A binder for this site on a ScbR family autoregulator-binding transcription factor, from unclassified Nocardioides, had to cover a largely nonpolar helical surface while accommodating the charged side chains around its rim. Glycines in the target's helices left hollows that offered room for bulky groups but little with which to pair a polar one.

The target sequence was MAMQDRAIDTREKVLLAAARVFDKHGYVGAGMAEIVLGTGMTRGAVYFHFSSKSDLARTLIERQHATWPAIQKSVESEGLQGLEAVHALIGRLNRQLRDDVTARAAIKLAREAGAIDDDMPSPFDDWCDDIGYRLRQAQLLGQMRTDLDPVTYAGIIVGMFLGVHEFTRIADRELTSGNATVLDPTRYHLDAMWELVLRGLSAR

The starting design, a 78-residue minibinder, was GDEEKKEKKDIFILIFFYLFYLYKQTKSEIIVALDKIDNAGNGGGISDEDFKNLIKKLIILLILKKILKKILKYILKN

The predicted pose of the binder on its target:
Amino acid sequence: MAMQDRAIDTREKVLLAAARVFDKHGYVGAGMAEIVLGTGMTRGAVYFHFSSKSDLARTLIERQHATWPAIQKSVESEGLQGLEAVHALIGRLNRQLRDDVTARAAIKLAREAGAIDDDMPSPFDDWCDDIGYRLRQAQLLGQMRTDLDPVTYAGIIVGMFLGVHEFTRIADRELTSGNATVLDPTRYHLDAMWELVLRGLSAR
Amino acid sequence: GDEEKKEKKDIFILIFFYLFYLYKQTKSEIIVALDKIDNAGNGGGISDEDFKNLIKKLIILLILKKILKKILKYILKN
């Protein structure tokens, strides 16, 4: 029990150190030497857990991707449907990415999936598919205009969310570096963005 | 009116974030394309099609950056 717990804890330390390096540099720009340094472990100890940079990146992407079904189930368990479900999904994704550096790193890595492996999971595609389904549900419920393509608008919503996330990350890093720069226009709230989306989508 | 001006600003904010997403994605695609070229160890150089696609991405990146700067300047002034 104690030895298994220490091995899991050590593996998580390596993933966390890798996530910080990937979050800073992306996949292509990250090096194993910086990751090893960030763990405080020997190179051999790190490689015991992860054989390569791509192994680390794949693990992080798969971990984040695996959280999506639970996020969807939690929204369904609250009885949310259509546009309310979309709003809740985006909000939960936002909190996950705000609070968890491994999730943030995974999203940055997913933008570079072509450098990692051709068969990488695509969290963006899955989000678009599932949000599109709930937009179609919103049309059936009379919440959303029927002349709008749910597939197209799912892509717009996901893209807008990712844009907000990326812009907010810049502001957060400046605050944590001790710089006095506060980017007030960059502190946009998802609720405000959702209200604008809702005006464009609503049936009346 | 003030409400119409706020609605116009809000529309530009939505456009800004979507375009910012496209800008970041285009930048990542260029990085990946350059990494693939660097790692191709055949000595044959870059194909005409790969070169044309890279140039297209670079042009798109420049246009997006210019548009984003103009939109951001408008948002911050209003």

All structures and outcomes described here were computed, and none was confirmed by experiment.

The first mutant carried glutamine in place of Lys6, phenylalanine in place of Tyr21 and glutamine in place of Glu29. Of the old residues, only Tyr21 made steady contact, lying against the target's Gly159 and Leu162. After these changes, the binder was predicted to hold the target far more tightly, and this became the working design. Phe21 met the target's Arg111, Phe124 and Leu162, Gln29 hydrogen-bonded to the Arg111 backbone, and Gln6 grazed Arg199. Shedding the hydroxyl may have let the ring settle into nonpolar surroundings, although the credit could not be divided.

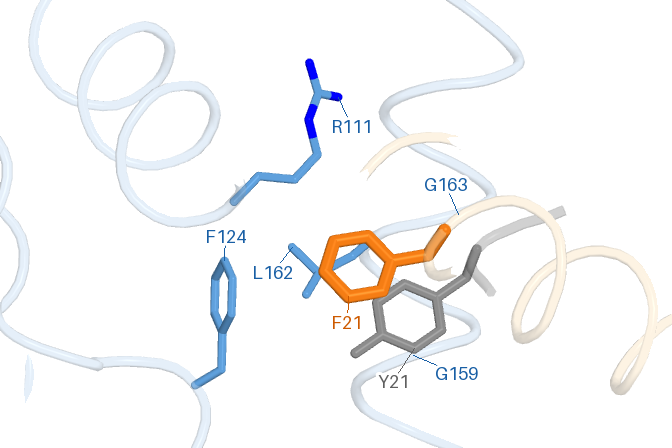
Phenylalanine in place of Tyr21 near Arg111, Phe124 and Leu162, with the old side chain gray, the new one orange and target residues blue. Only one of the repeated predictions is pictured each time, with dashes for its possible hydrogen bonds; the description keeps to bonds found in a majority of the models.

The next mutant had valine in place of Phe17, leucine in place of Ile31 and phenylalanine in place of Leu76. Phe17 lay among the target's Met160, Gly163, Val164, Phe167 and Met193, while Ile31 touched Val28 and Leu76 touched Val182. Relative to the working design, predicted binding deteriorated sharply. No reliable pose emerged, plausibly because valine could not fill the hollow left by the ring.

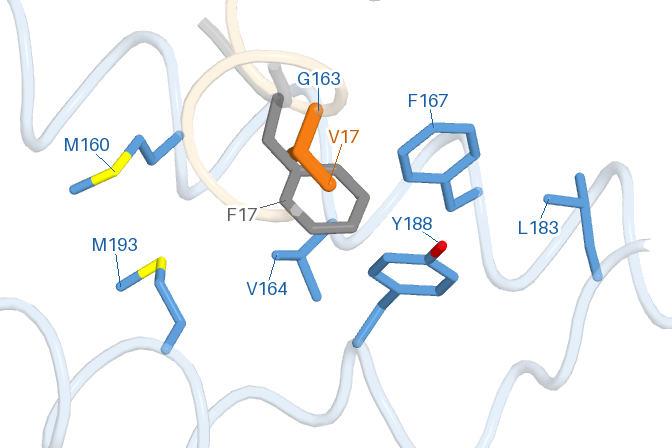
Valine in place of Phe17, with the target's Met160, Gly163, Val164 and Phe167.

Isoleucine in place of Lys9 was combined with valine in place of Ile13 and glutamate in place of Gln25. Lys9 sat near the target's like-charged Arg187, Ile13 against Tyr188, Met193 and Leu196, and Gln25 against Arg111. Once these were introduced, the modelled interaction weakened greatly. The binder could not be placed with confidence; any relief of repulsion was perhaps outweighed by poorer packing at position 13.

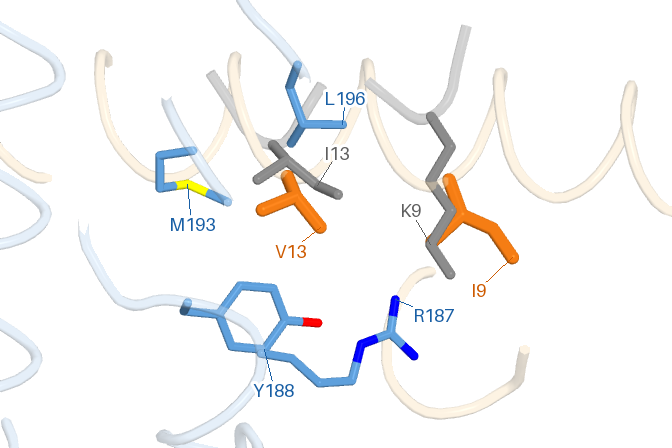
Valine in place of Ile13 and isoleucine in place of Lys9, with the target's Arg187, Tyr188 and Met193.

Another mutant restored tyrosine in place of Phe21 and glutamate in place of Gln29, both neighbours of the target's Arg111, and added phenylalanine in place of Asp35, which touched Val28. Its predicted affinity was far lower than that of the working design. Tyr21 lost Arg111 and Phe124, and Glu29 made no steady contact, though Phe35 reached Ala115. This suggested that position 21, position 29 or both underlay the earlier gain.

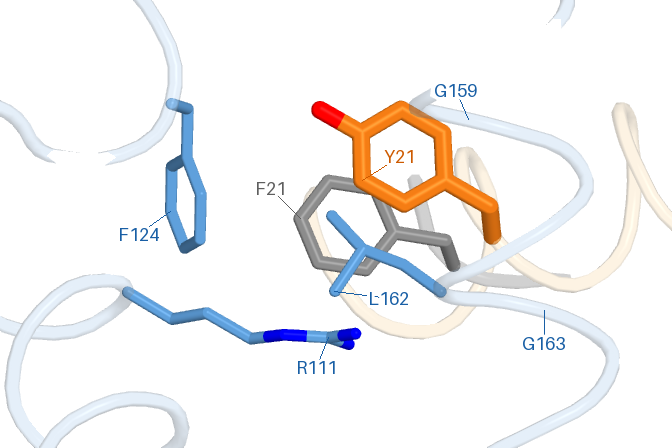
Tyrosine in place of Phe21, with the target's Arg111, Phe124, Gly159 and Leu162.

Glutamine in place of Asp10 came with leucine in place of Phe20 and glutamate in place of Gln25. Asp10 formed a salt bridge with the target's Arg199, Phe20 covered Gly163, Glu166 and Phe167, and Gln25 touched Arg111. When introduced together, these changes severely impaired predicted binding. The pose became uncertain, possibly through loss of both an ion pair and a flat ring suited to lying over glycine.

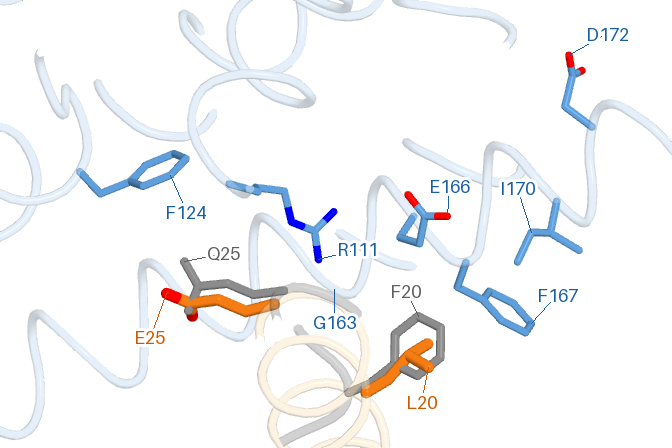
Leucine in place of Phe20 and glutamate in place of Gln25, with the target's Arg111, Gly163 and Phe167.

The following mutant had threonine in place of Lys9, serine in place of Leu14 and arginine in place of Ser28. These lay, respectively, by the target's Arg187, by Leu196 and Val197, and by Glu112. After the changes, the binder was expected to hold far more loosely. No dependable arrangement was found. Serine probably left a nonpolar patch uncovered, and arginine may have been crowded or repelled near Arg111.

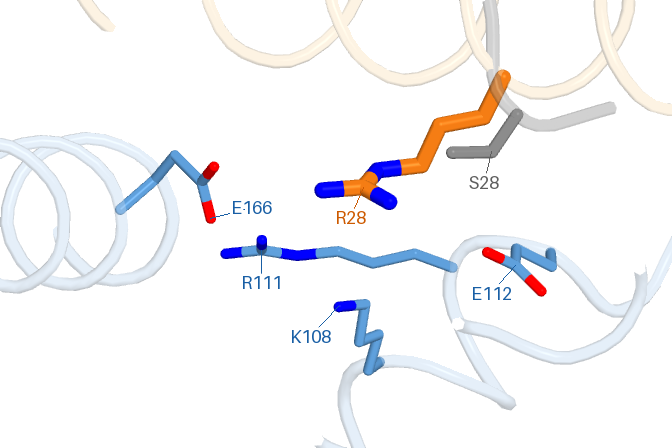
Arginine in place of Ser28, with the target's Lys108, Arg111 and Glu112.

Methionine in place of Phe17 was tried with leucine in place of Phe21 and tyrosine in place of Leu76. The old rings occupied the target's surfaces around Gly163 and Leu162, and Leu76 touched Val182. Computed binding fell steeply from that of the working design. With no credible pose to inspect, one could only infer that hydrophobicity did not substitute for aromatic shape.

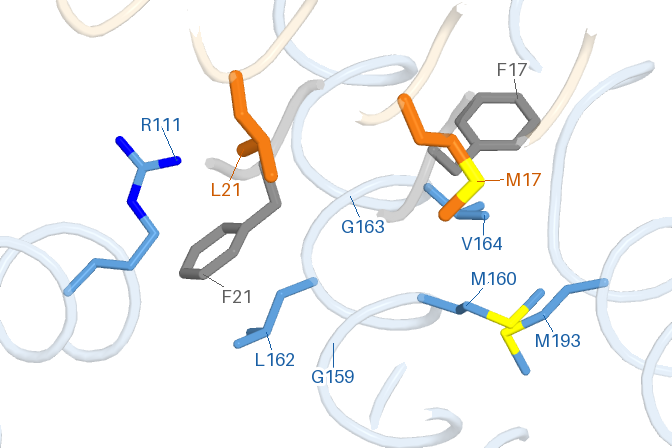
Methionine in place of Phe17 and leucine in place of Phe21, with the target's Met160, Leu162 and Gly163.

Lysine in place of Gln6 accompanied leucine in place of Tyr23 and lysine in place of Asn39. Gln6 brushed the target's Arg199, Tyr23 hydrogen-bonded to Glu174, and Asn39 had no steady partner. With these in the binder, the predicted interaction weakened markedly. Lys6 and Leu23 made no lasting contact, Lys39 approached the target's like-charged Lys53, and the binder's Lys24 and Lys27 lost their salt bridges to Asp172. Polar contacts at the rim therefore seemed to matter.

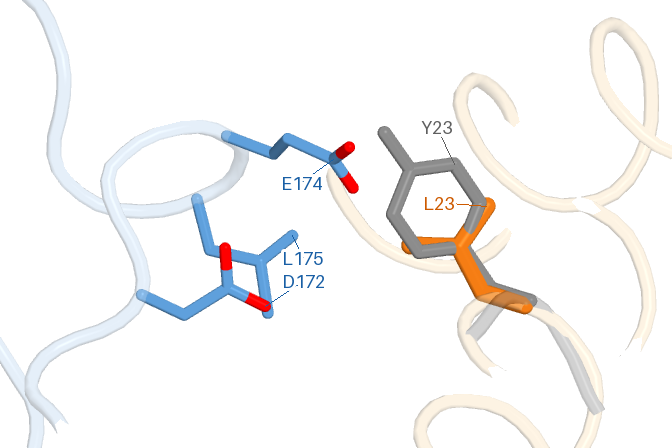
Leucine in place of Tyr23, with the target's Asp172, Glu174 and Leu175.

A further mutant bore alanine in place of Phe20, histidine in place of Asp35 and leucine in place of Lys69. Phe20 and Lys69 both touched the target's Leu175, and Asp35 touched Val28. Its modelled affinity was much lower than the working design's. No pose was well defined, most likely because a methyl group left the surface over Gly163 and Phe167 bare.

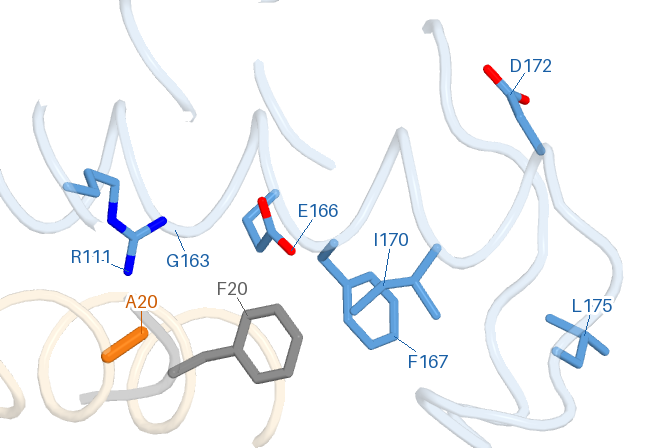
Alanine in place of Phe20, with the target's Gly163, Glu166, Phe167 and Leu175.

Serine in place of Gln6 and asparagine in place of Asp10, both near the target's Arg199, were joined by histidine in place of Phe20, which lay on Phe167. The combination greatly impaired predicted binding and left the binder's position unresolved. Histidine kept a ring but was perhaps too small and polar, while asparagine removed the charge that paired with Arg199.

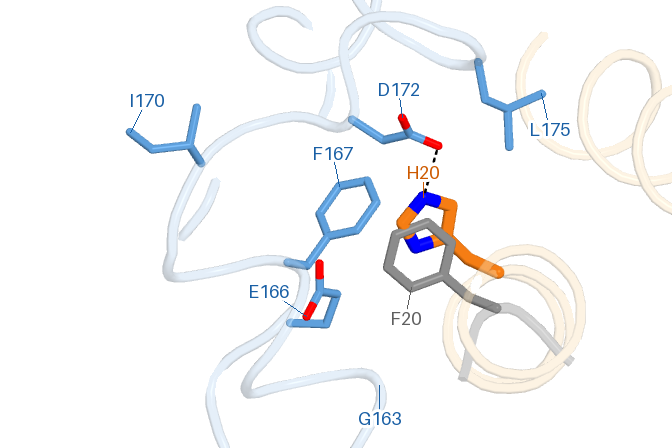
Histidine in place of Phe20, with the target's Gly163, Glu166 and Phe167.

Next came isoleucine in place of Phe17, arginine in place of Val32 and tyrosine in place of Leu68. Phe17 filled the hollow by the target's Gly163, Val32 touched Val28, Glu112, Ala115 and Ile116, and Leu68 touched Leu175. Afterwards, the binder's computed hold was far looser, and no pose could be trusted. Isoleucine may have matched the hollow poorly, and arginine brought bulk and charge to a mostly nonpolar patch.

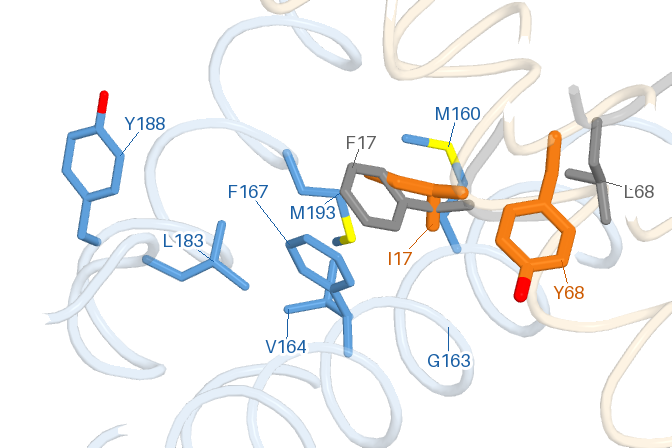
Isoleucine in place of Phe17 and tyrosine in place of Leu68, with the target's Met160, Phe167 and Leu183.

Tryptophan in place of Ile11 was combined with isoleucine in place of Leu14 and arginine in place of Lys24. Ile11 had no steady contact, Leu14 touched the target's Leu196 and Val197, and Lys24 lay on Glu166 and paired with Asp172. Predicted binding improved, and this mutant became the working design. Trp11 reached the target's Tyr153, Gly200 and Leu201, Ile14 added Met160, and Arg24 paired with both Glu166 and Asp172, despite the nearby Arg111. Wider nonpolar coverage and better charge pairing could each have contributed.

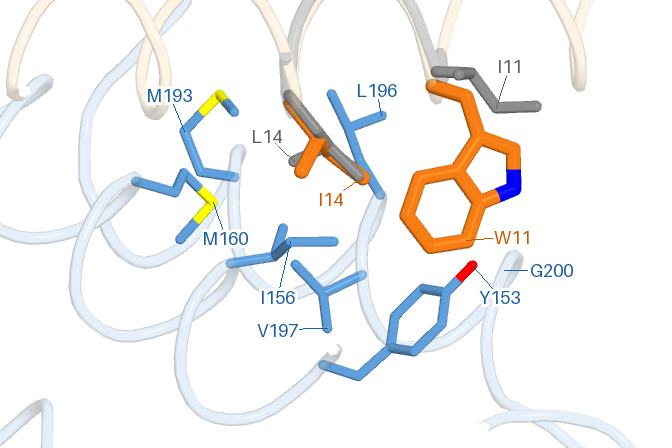
Isoleucine in place of Leu14 and tryptophan in place of Ile11, with the target's Tyr153, Met160, Val197 and Gly200.

The new working design received lysine in place of Phe21, methionine in place of Gln29 and tryptophan in place of Leu76. Phe21 lay against the target's Phe124 and Leu162, Gln29 bonded to the Arg111 backbone, and Leu76 touched Val182. Once these changes were made, the modelled interaction weakened drastically. No convincing complex formed; lysine would presumably have buried a charge, and methionine could not reproduce the hydrogen bond.

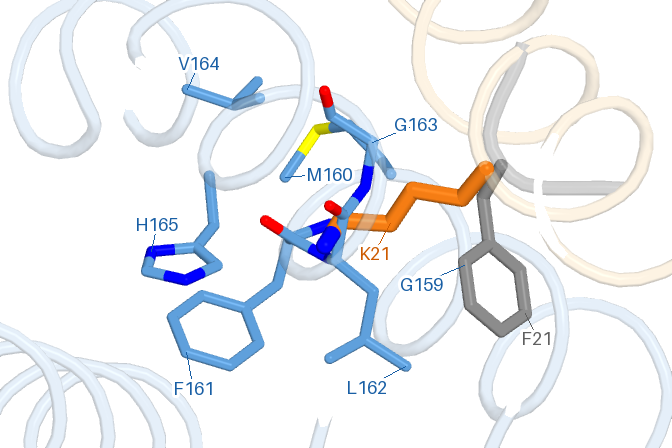
Lysine in place of Phe21, laid onto the working design's pose, with the target's Gly159, Leu162 and Gly163.

Another mutant had glutamine in place of Asp35, methionine in place of Ile75 and phenylalanine in place of Leu76. Asp35 touched the target's Val28, Ile75 skimmed Leu183 and Tyr188, and Leu76 touched Val182. Its expected affinity was lower than that of the working design. The new side chains kept nearly the same partners, so the contacts did not explain the decline.

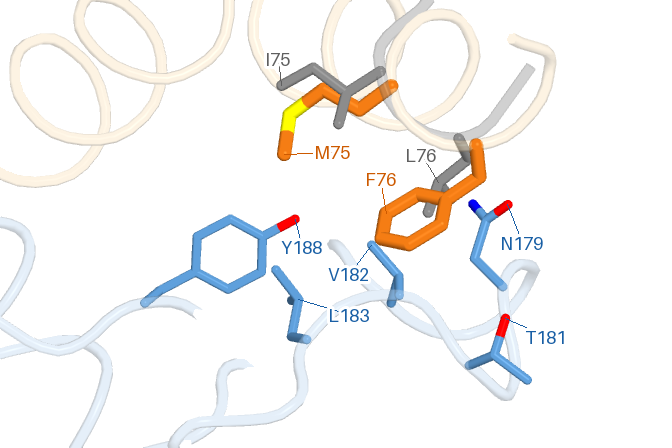
Phenylalanine in place of Leu76 and methionine in place of Ile75, with the target's Val182, Leu183 and Tyr188.

Proline in place of Asp10 came with valine in place of Ile14 and arginine in place of Gln29. The old residues engaged the target's Arg199, its Met160, Leu196 and Val197, and its Arg111, respectively. Together, the changes badly impaired computed binding, leaving no assured pose. Proline removed the salt bridge and may have distorted the helix, valine offered less surface, and arginine risked repelling Arg111.

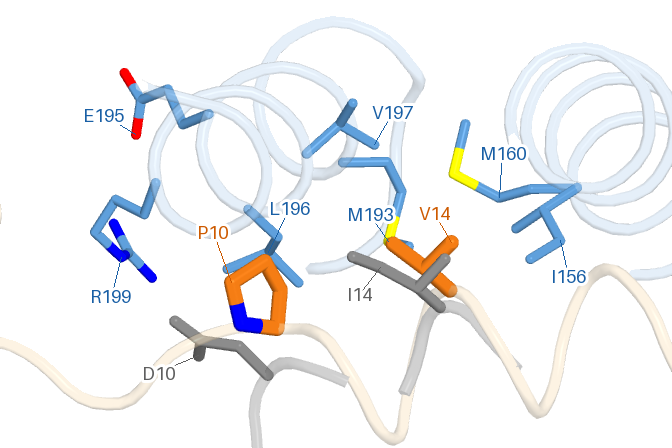
Valine in place of Ile14 and proline in place of Asp10, laid onto the working design's pose, with the target's Met160, Leu196 and Arg199.

Arginine in place of Phe21 was tried with methionine in place of Asp35 and tyrosine in place of Leu76. Phe21 touched the target's Arg111, Phe124, Gly159 and Leu162, Asp35 touched Val28, and Leu76 touched Val182. After these changes, the binder was predicted to hold much more loosely. Its placement was unreliable, consistent with a positive charge being unwelcome in a nonpolar recess beside Arg111.

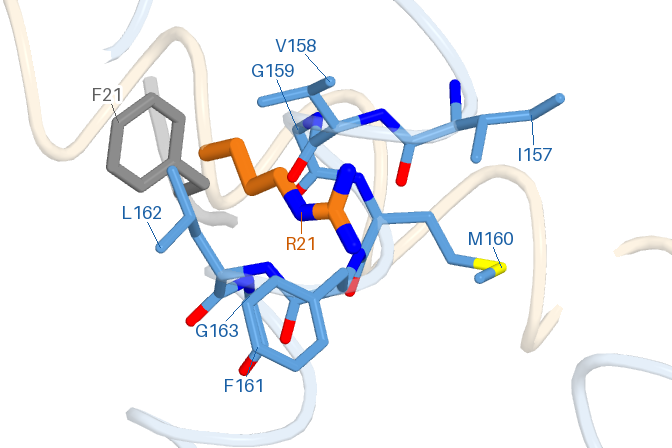
Arginine in place of Phe21, laid onto the working design's pose, with the target's Gly159, Met160 and Leu162.

The best design thus carried forward Gln6, Trp11, Ile14, Phe21, Arg24 and Gln29. It had a confidently modelled interface and was predicted to bind far better than the starting design.

Its sequence was GDEEKQEKKDWFIIIFFYLFFLYRQTKSQIIVALDKIDNAGNGGGISDEDFKNLIKKLIILLILKKILKKILKYILKN

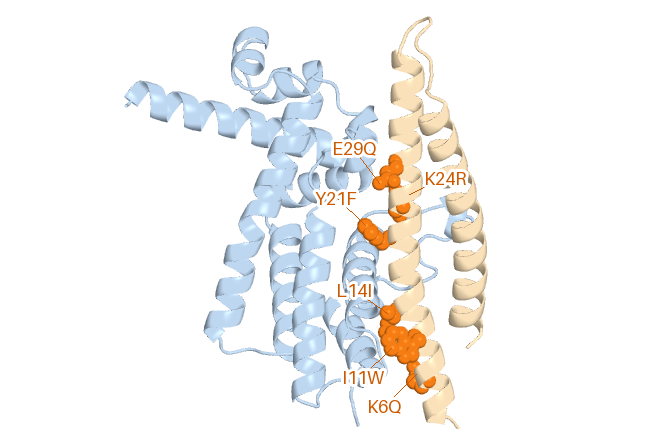
The final complex, with the target pale blue, the binder pale orange and side chains differing from the start as orange spheres.

Because changes always came in groups, preferences at single positions remained inferences. The predictions favored an interface carried by the binder's first helix, with phenylalanines at 17, 20 and 21 over the target's Gly159 to Phe167 stretch, isoleucines at 13 and 14 against Leu196, tryptophan at 11 over Gly200, and valine at 32 by Ala115. At the rim, they favored Asp10 opposite the target's Arg199, Tyr23 near Glu174, Arg24 between Glu166 and Asp172, and a neutral Gln29 bonded to the Arg111 backbone. They disfavored smaller, nonaromatic or polar replacements for the central phenylalanines, shorter side chains at 13 and 14, and charged ones at 21 or 29. Aromatic residues at 76, on the second helix, appeared only in mutants predicted to bind less well.